Engineer: The target is single-stranded DNA-binding protein from Bacteroidota: MMSVNKVILIGNVGKDPEVRYIENGTPVCTLPVATSESYVNKAGERITTTEWHNVVLRRSLADVAQKFVKKGTQVYVEGRIRTRSYDDKDGNKRYVTEIIANTFQLLGRRSDESVAGGVSSSADVSQEVKETLPTDEFTVPPGEVNDLPF

The starting minibinder is: SIAAIMREIVLQGILKNMGYNSMEELQQDVLNFIRNNRAVITISHLDKIRRAIRRFMRKVRRKKDISREQRRENLRIGRELLRRVRALKRRLQ

Backbone model:
């Protein structure tokens, strides 16, 4: 029996892409992508929970991100989940969970650059990316020199 | 369109063998490209992709830093990928 390792998510990008190059010159971009869930508690308060995902785009997808993605862009991602370790600057072993993307698409939030073109739920757009992206606490983990051994 | 530009960027990465360390990586991108662009893919695209696959297989044959087993598996994947692309080409003809 083989396993299944599949991730599918839609979320908003937390910062502008920064492309780096690994050992063989391969472009790589790690995008922080936020997904959110909301519920109303017993006191009637809306509670929103945000999960940050380290989406890794390689090769052509890194180039696509560099060209078209900005902070706040809504994206669709398919990929696989991977956990790796690294030593931080203090020598402590740290673990990072990444989503290695194989499909990456821009969704309609790119049209928010036109701003005036809001849909009927434009009031919801007013809670746009700035409020939902606690980017001050997000730290992009160091990239691996050789992401895939082969 | 943006979709067309994105498609071209991905295609050129495949055709130039940019950033592939194994046939599995190339296979993944080729199959994703075909899946994501099924409605607009042409025989010309497939011919170019087949040439890129064959070029990468030649690189695998000459690669000195992989084991005999790794080489064999990469070439097996390449042959299967060529077979699949050829079958798709036949369906478009």
């Amino acid at each position: 029996m083989m396993s299944v390792n599949k991730v599918i998510l839609i979320g908003n990008v937390g910062k502008d892409p920064e492309v780096r190059y690994i050992e063989n010159g391969t472009p790589v971009c790690t995008l922080p992508v936020a997904t959110s869930e909301s519920y109303v508690n017993k006191a009637g308060e809306r509670i929103t929970t945000t999960e940050w995902h380290n989406v890794v785009l390689r090769r052509s997808l890194a180039d696509v991100a560099q060209k078209f993605v900005k902070k706040g862009t809504q994206v669709y991602v398919e990929g696989r989940i991977r956990t790796r370790s690294y030593d931080d600057k203090d020598g402590n072993k740290r673990y990072v969970t990444e989503i290695i993307a194989n499909t990456f698409q821009l969704l309609g939030r790119r049209s928010d650059e036109s701003v005036a073109g809001g849909v009927s739920s434009s009031a919801d757009v007013s809670q746009e990316v700035k409020e939902t992206l606690p980017t001050d606490e997000f730290t992009v983990p160091p990239g691996e020199v050789n992401d895939l051994p082969f | 369109s943006i979709a067309a530009i994105m498609r071209e960027i991905v295609l050129q990465g495949i055709l130039k063998n940019m950033g592939y360390n194994s046939m599995e990586e190339l296979q993944q991108d080729v199959l994703n490209f075909i899946r994501n662009n099924r409605a607009v893919i042409t025989i010309s695209h497939l011919d170019k992709i087949r040439r890129a696959i064959r070029r990468f297989m030649r690189k695998v044959r000459r690669k000195k830093d992989i084991s005999r087993e790794q080489r064999r598996e990469n070439l097996r994947i390449g042959r299967e990928l060529l077979r699949r692309v050829r079958a798709l080409k036949r369906r478009l003809q």

Analyst: Every structure and binding outcome here comes from prediction, not measurement.

Engineer: What does Asn36Glu do in the binder's second helix?

Analyst: It brings a predicted loss, so the starting design remains our reference. Asn36 grazes the target's Thr103 and Gln105, whereas the variant cannot be placed reliably. A negative charge may suit these neutral polar neighbours poorly.

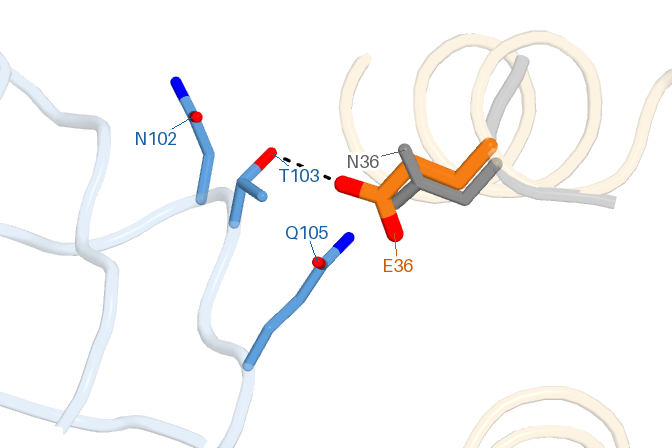
Asn36Glu, with the old side chain gray, the new one orange, and target Asn102, Thr103 and Gln105 blue. Throughout, dashed lines are the polar contacts of just the one model drawn; a bond that most other predictions lack is treated as absent in the text.

Engineer: And Gln27Arg, in the same helix?

Analyst: Predicted affinity is essentially unchanged, and the reference stays. Neither side chain keeps in contact with the target, which probably explains the tolerance, although binder Ile9 loses its backbone hydrogen bond to target Ser60.

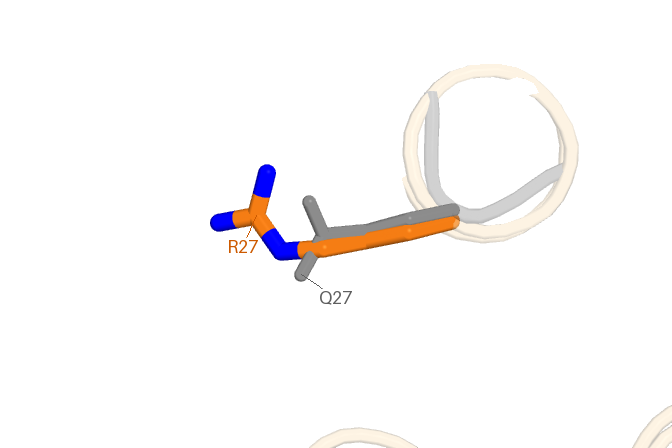
Gln27Arg, with no target residue near enough to draw.

Engineer: What about Ile9Leu in the first helix?

Analyst: It is predicted to be tolerated, with no advantage to carry forward. Leucine rests against the target's Val64 and Lys67 as isoleucine does, and losing the backbone bond to Ser60 appears to cost little.

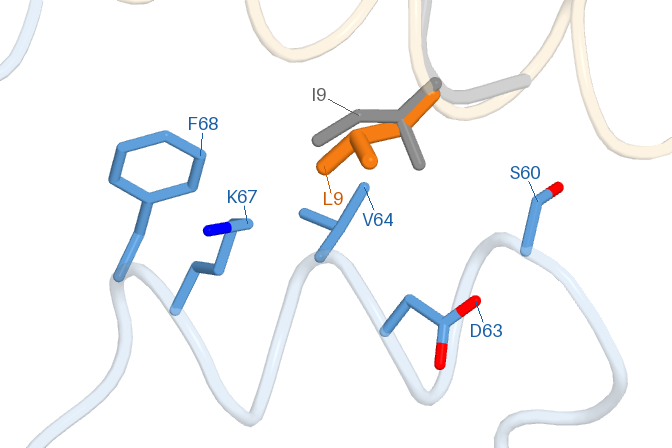
Ile9Leu beside target Ser60, Val64 and Lys67.

Engineer: How does Tyr20Ala fare, in the loop between those helices?

Analyst: Predicted affinity decreases sharply, so tyrosine stays. Tyr20 lies against the target's Arg59, and with alanine the binding arrangement becomes uncertain. A methyl group probably cannot replace the broad surface an aromatic ring offers arginine.

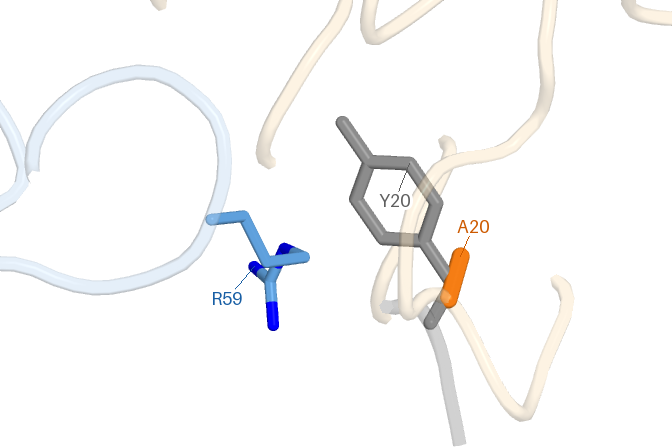
Tyr20Ala beside target Arg59.

Engineer: What happens with Ile9Gly?

Analyst: There is a large predicted gain, making this the reference. Glycine only brushes target Ser60 and Val64, giving up Ile9's packing and backbone bond. Elsewhere, hydrogen bonds form from the binder's Gly19 backbone, Arg35 and Asn36 to the target's Thr26, Asn102 and Thr103, respectively, while binder Asn32 loses its bond to the Asn102 backbone. Removing bulk may let the whole binder settle differently.

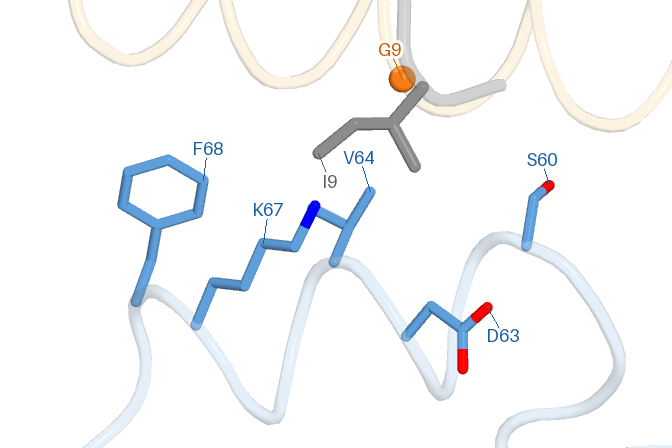
Ile9Gly beside target Ser60, Val64 and Lys67.

Engineer: With Gly9 in place, what does Asp29Glu do in the second helix?

Analyst: That variant is predicted to bind far more weakly and is dropped. Asp29 forms a salt bridge with target Arg59, while glutamate yields no dependable placement. Since the charge is preserved, side-chain length seems to matter.

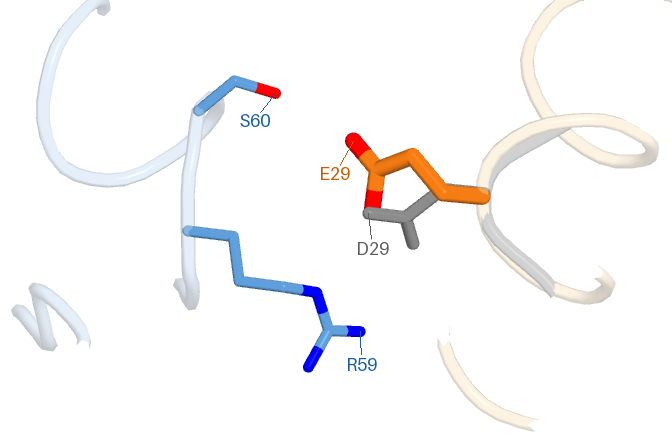
Asp29Glu laid onto the reference pose, near target Arg59 and Ser60.

Engineer: And Tyr20Lys, back in the loop?

Analyst: A large predicted loss leaves the reference as it is. The model no longer settles on a binding arrangement. Lysine removes the ring lying against target Arg59 and may also repel that positive residue.

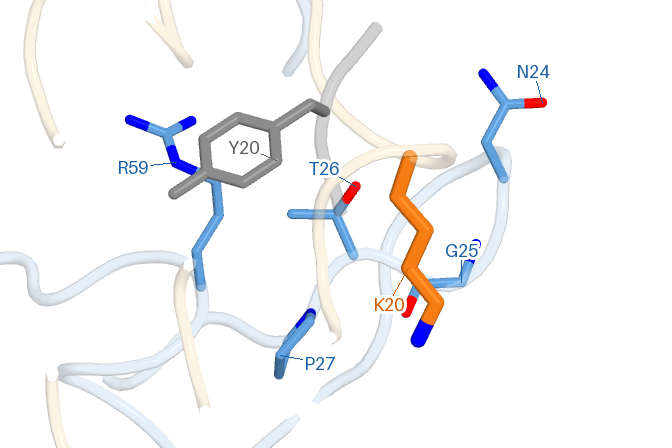
Tyr20Lys laid onto the reference pose, near target Asn24, Thr26 and Arg59.

Engineer: What comes of Asp29Tyr?

Analyst: It is predicted to be very damaging, so aspartate stays. Tyrosine cannot make the salt bridge to target Arg59, which may be why the binder's position becomes uncertain.

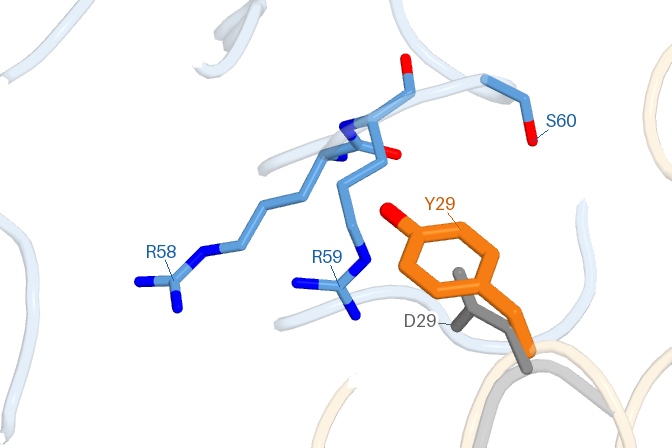
Asp29Tyr overlaid on the reference pose, near target Arg58, Arg59 and Ser60.

Engineer: How about Ile5Glu in the first helix?

Analyst: Predicted affinity increases, and Glu5 joins Gly9 in the reference. Both side chains lean on target Phe68, and binder Arg35 loses its hydrogen bond to target Asn102, so the contacts do not explain the gain.

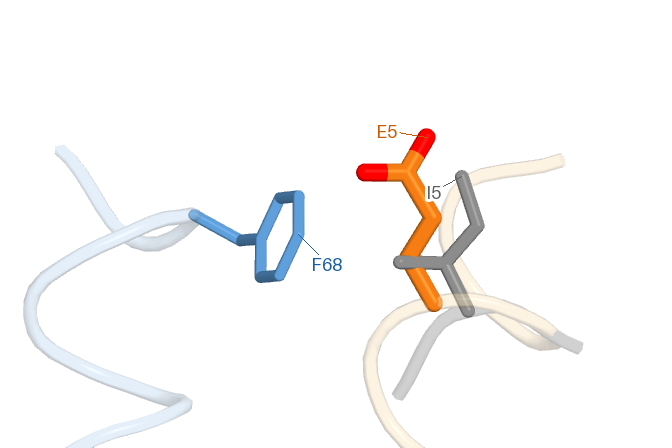
Ile5Glu beside target Phe68.

Engineer: And its neighbour, with Met6Gln?

Analyst: Predicted affinity decreases steeply, and methionine is retained. Met6 nestles among the target's Val64, Phe68 and Leu106. Glutamine keeps only Val64 of these, and binder Asn36 stops packing against target Thr103. A new hydrogen bond from glutamine to the target's Phe104 backbone apparently cannot repay the lost hydrophobic contact.

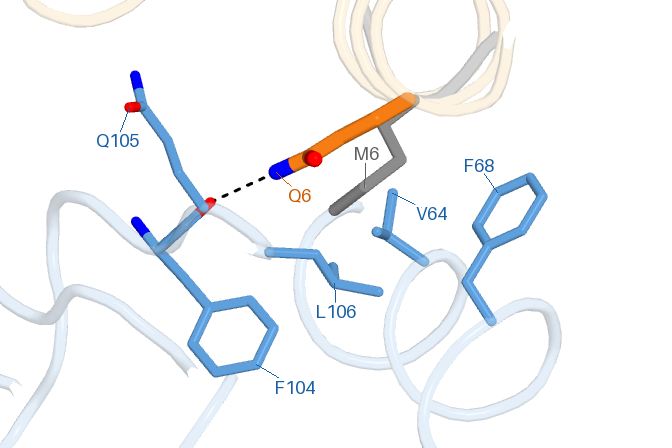
Met6Gln among target Val64, Phe68, Phe104 and Leu106.

Engineer: What does the loop substitution Asn21Thr do?

Analyst: Predicted binding holds steady, so the reference stands. Asparagine only skims target Asn24 and Leu148, and threonine skims Asn24 alone. Binder Val10 picks up contact with target Val64, without evident benefit.

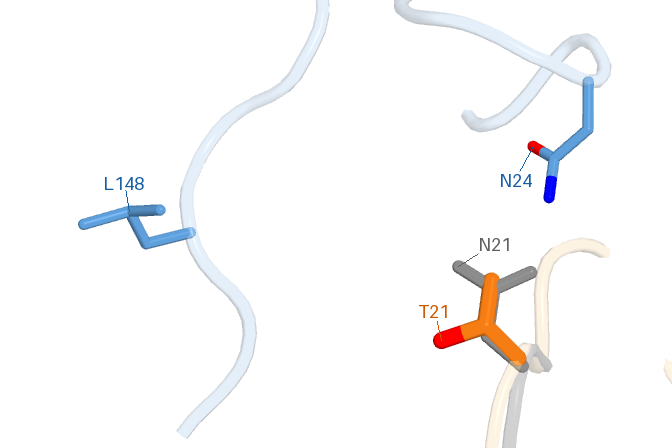
Asn21Thr near target Asn24 and Leu148.

Engineer: What about Gln28Glu in the second helix?

Analyst: This variant is predicted to bind more tightly and becomes the reference. Glutamine hardly reaches the target's Arg58, Arg59 and Arg80, whereas glutamate forms salt bridges with them, suggesting that its charge complements this positive patch. Binder Val10 also meets target Leu61, and binder Asn36 hydrogen-bonds to the target's Asn102 backbone.

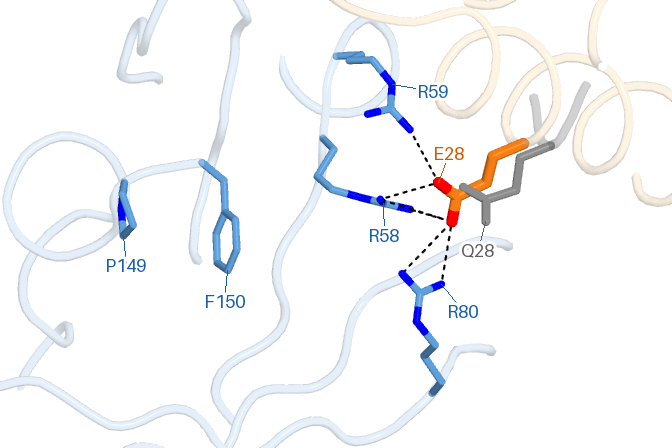
Gln28Glu beside target Arg58, Arg59 and Arg80.

Engineer: What follows from reversing a charge with Glu5Arg?

Analyst: The reversal is predicted to be tolerated, but Glu5 stays. Arginine also lies against target Phe68, though binder Val10 loses touch with target Leu61. Perhaps this position suits a long side chain with a charged tip of either sign.

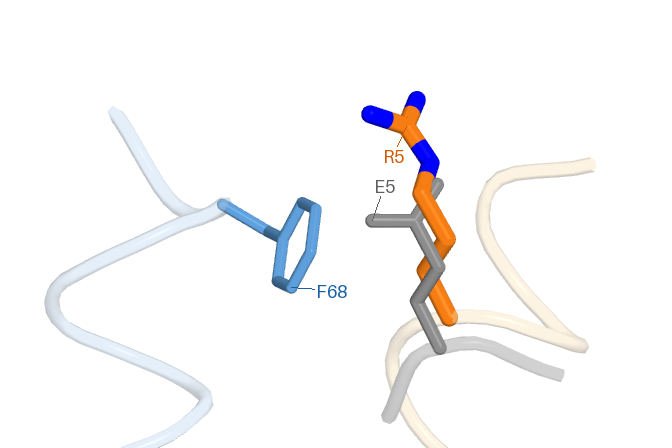
Glu5Arg beside target Phe68.

Engineer: How does the round with Asp29Leu go?

Analyst: It gives a large predicted loss and is set aside. Leucine branches like aspartate but has no charge to pair with target Arg59, and no reliable arrangement emerges. Shape alone seems insufficient.

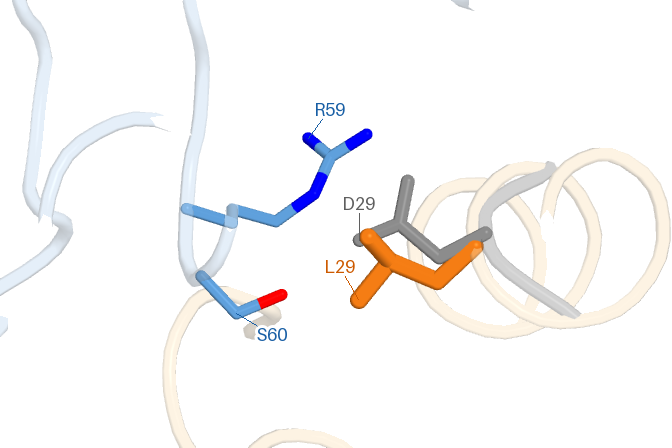
Asp29Leu laid onto the reference pose, near target Arg59 and Ser60.

Engineer: And Val10Ile in the first helix?

Analyst: There is no real predicted change, so valine remains. Isoleucine keeps the contact with target Leu61 and adds Val64, while binder Arg35 gains a hydrogen bond to target Thr103. Extra contacts need not raise predicted affinity.

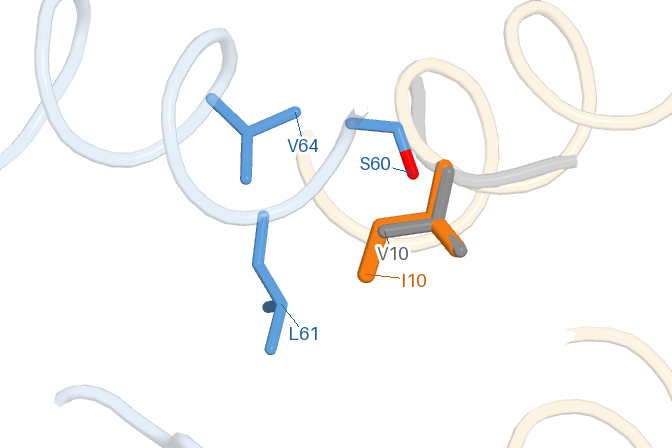
Val10Ile beside target Ser60, Leu61 and Val64.

Engineer: What does Asp29Tyr do now that the binder carries Glu5 and Glu28?

Analyst: Again predicted affinity decreases greatly, and the reference is kept. Without aspartate's salt bridge to target Arg59, the binder has no trustworthy placement. Neighbouring Glu28 apparently cannot cover for it.

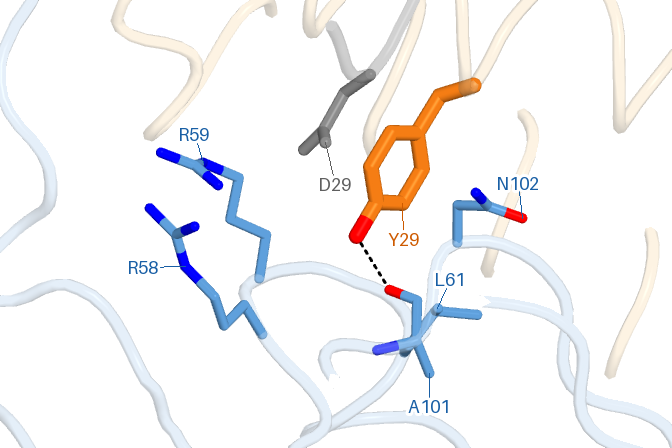
Asp29Tyr near target Arg58, Arg59, Leu61 and Asn102.

Engineer: What about Glu28Lys?

Analyst: It is predicted to be highly damaging, so Glu28 stays. The salt bridges to target Arg58, Arg59 and Arg80 vanish, and lysine finds no lasting partner, consistent with charge repulsion. The binder's Val10, Glu25 and Asn36 also lose contacts with target Leu61, Arg59 and Asn102, respectively. Binder Arg35 gains a salt bridge to target Glu78 and a hydrogen bond to Thr103, but approaches the target's like-charged Lys6.

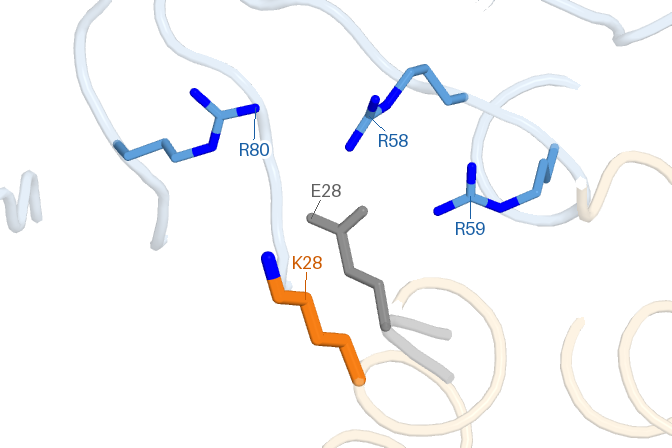
Glu28Lys near target Arg58, Arg59 and Arg80.

Engineer: And Gly19Asn in the loop?

Analyst: Predicted affinity is about the same, and glycine stays. Its backbone hydrogen bond to target Thr26 gives way to asparagine packing against Thr26 and Pro27, while binder Val10 parts from target Leu61. These changes may roughly cancel.

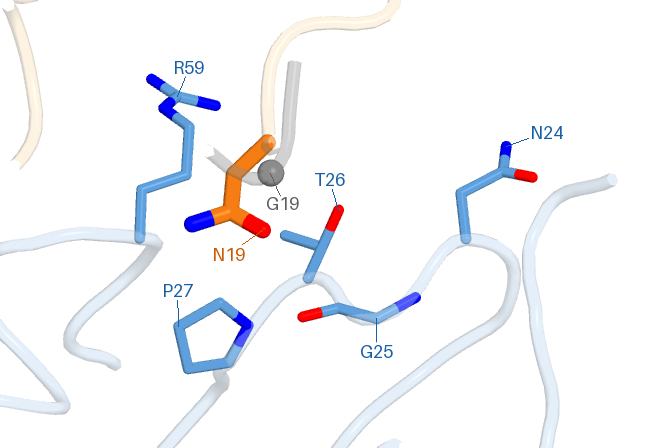
Gly19Asn near target Asn24, Thr26 and Pro27.

Engineer: Which design ranks highest overall?

Analyst: The one carrying Ile5Glu, Ile9Gly and Gln28Glu, which has a confidently modelled interface and is predicted to bind far more tightly than the start. Its sequence is: SIAAEMREGVLQGILKNMGYNSMEELQEDVLNFIRNNRAVITISHLDKIRRAIRRFMRKVRRKKDISREQRRENLRIGRELLRRVRALKRRLQ

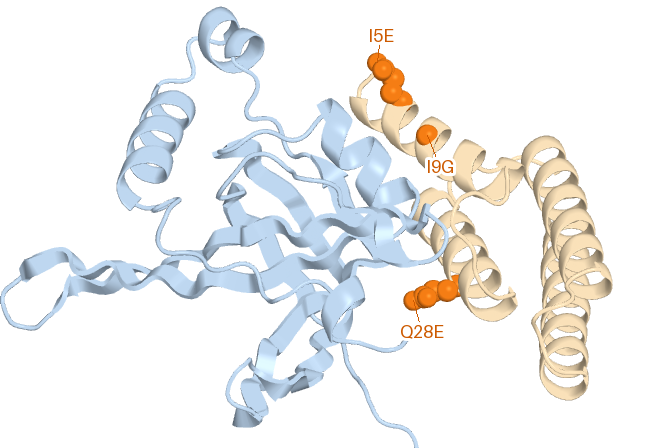
The final complex, with the target pale blue, the binder pale orange and the side chains that differ from the start as orange spheres.

Engineer: What does this target want from a binder?

Analyst: The predictions favor acidic residues facing the target's Arg58, Arg59 and Arg80. Binder Glu28 spans that patch, while Glu25 and Asp29 pair with Arg59 and the ring of binder Tyr20 lies against it. On the first helix, they favor hydrophobic Met6, which with Ile2 covers the patch formed by target Val64, Phe68, Phe104 and Leu106. Binder position 9 does best with glycine, position 5 accepts glutamate or arginine, and position 10 takes valine or isoleucine. Neutral, polar Asn36 supplies hydrogen bonds to target Asn102 and Thr103.

The predictions argue against a positive charge at binder position 28, a polar residue at 6, an acid at 36, bulk at 9 and removing the ring at 20. They also disfavor every tested replacement of Asp29, even the closely related glutamate.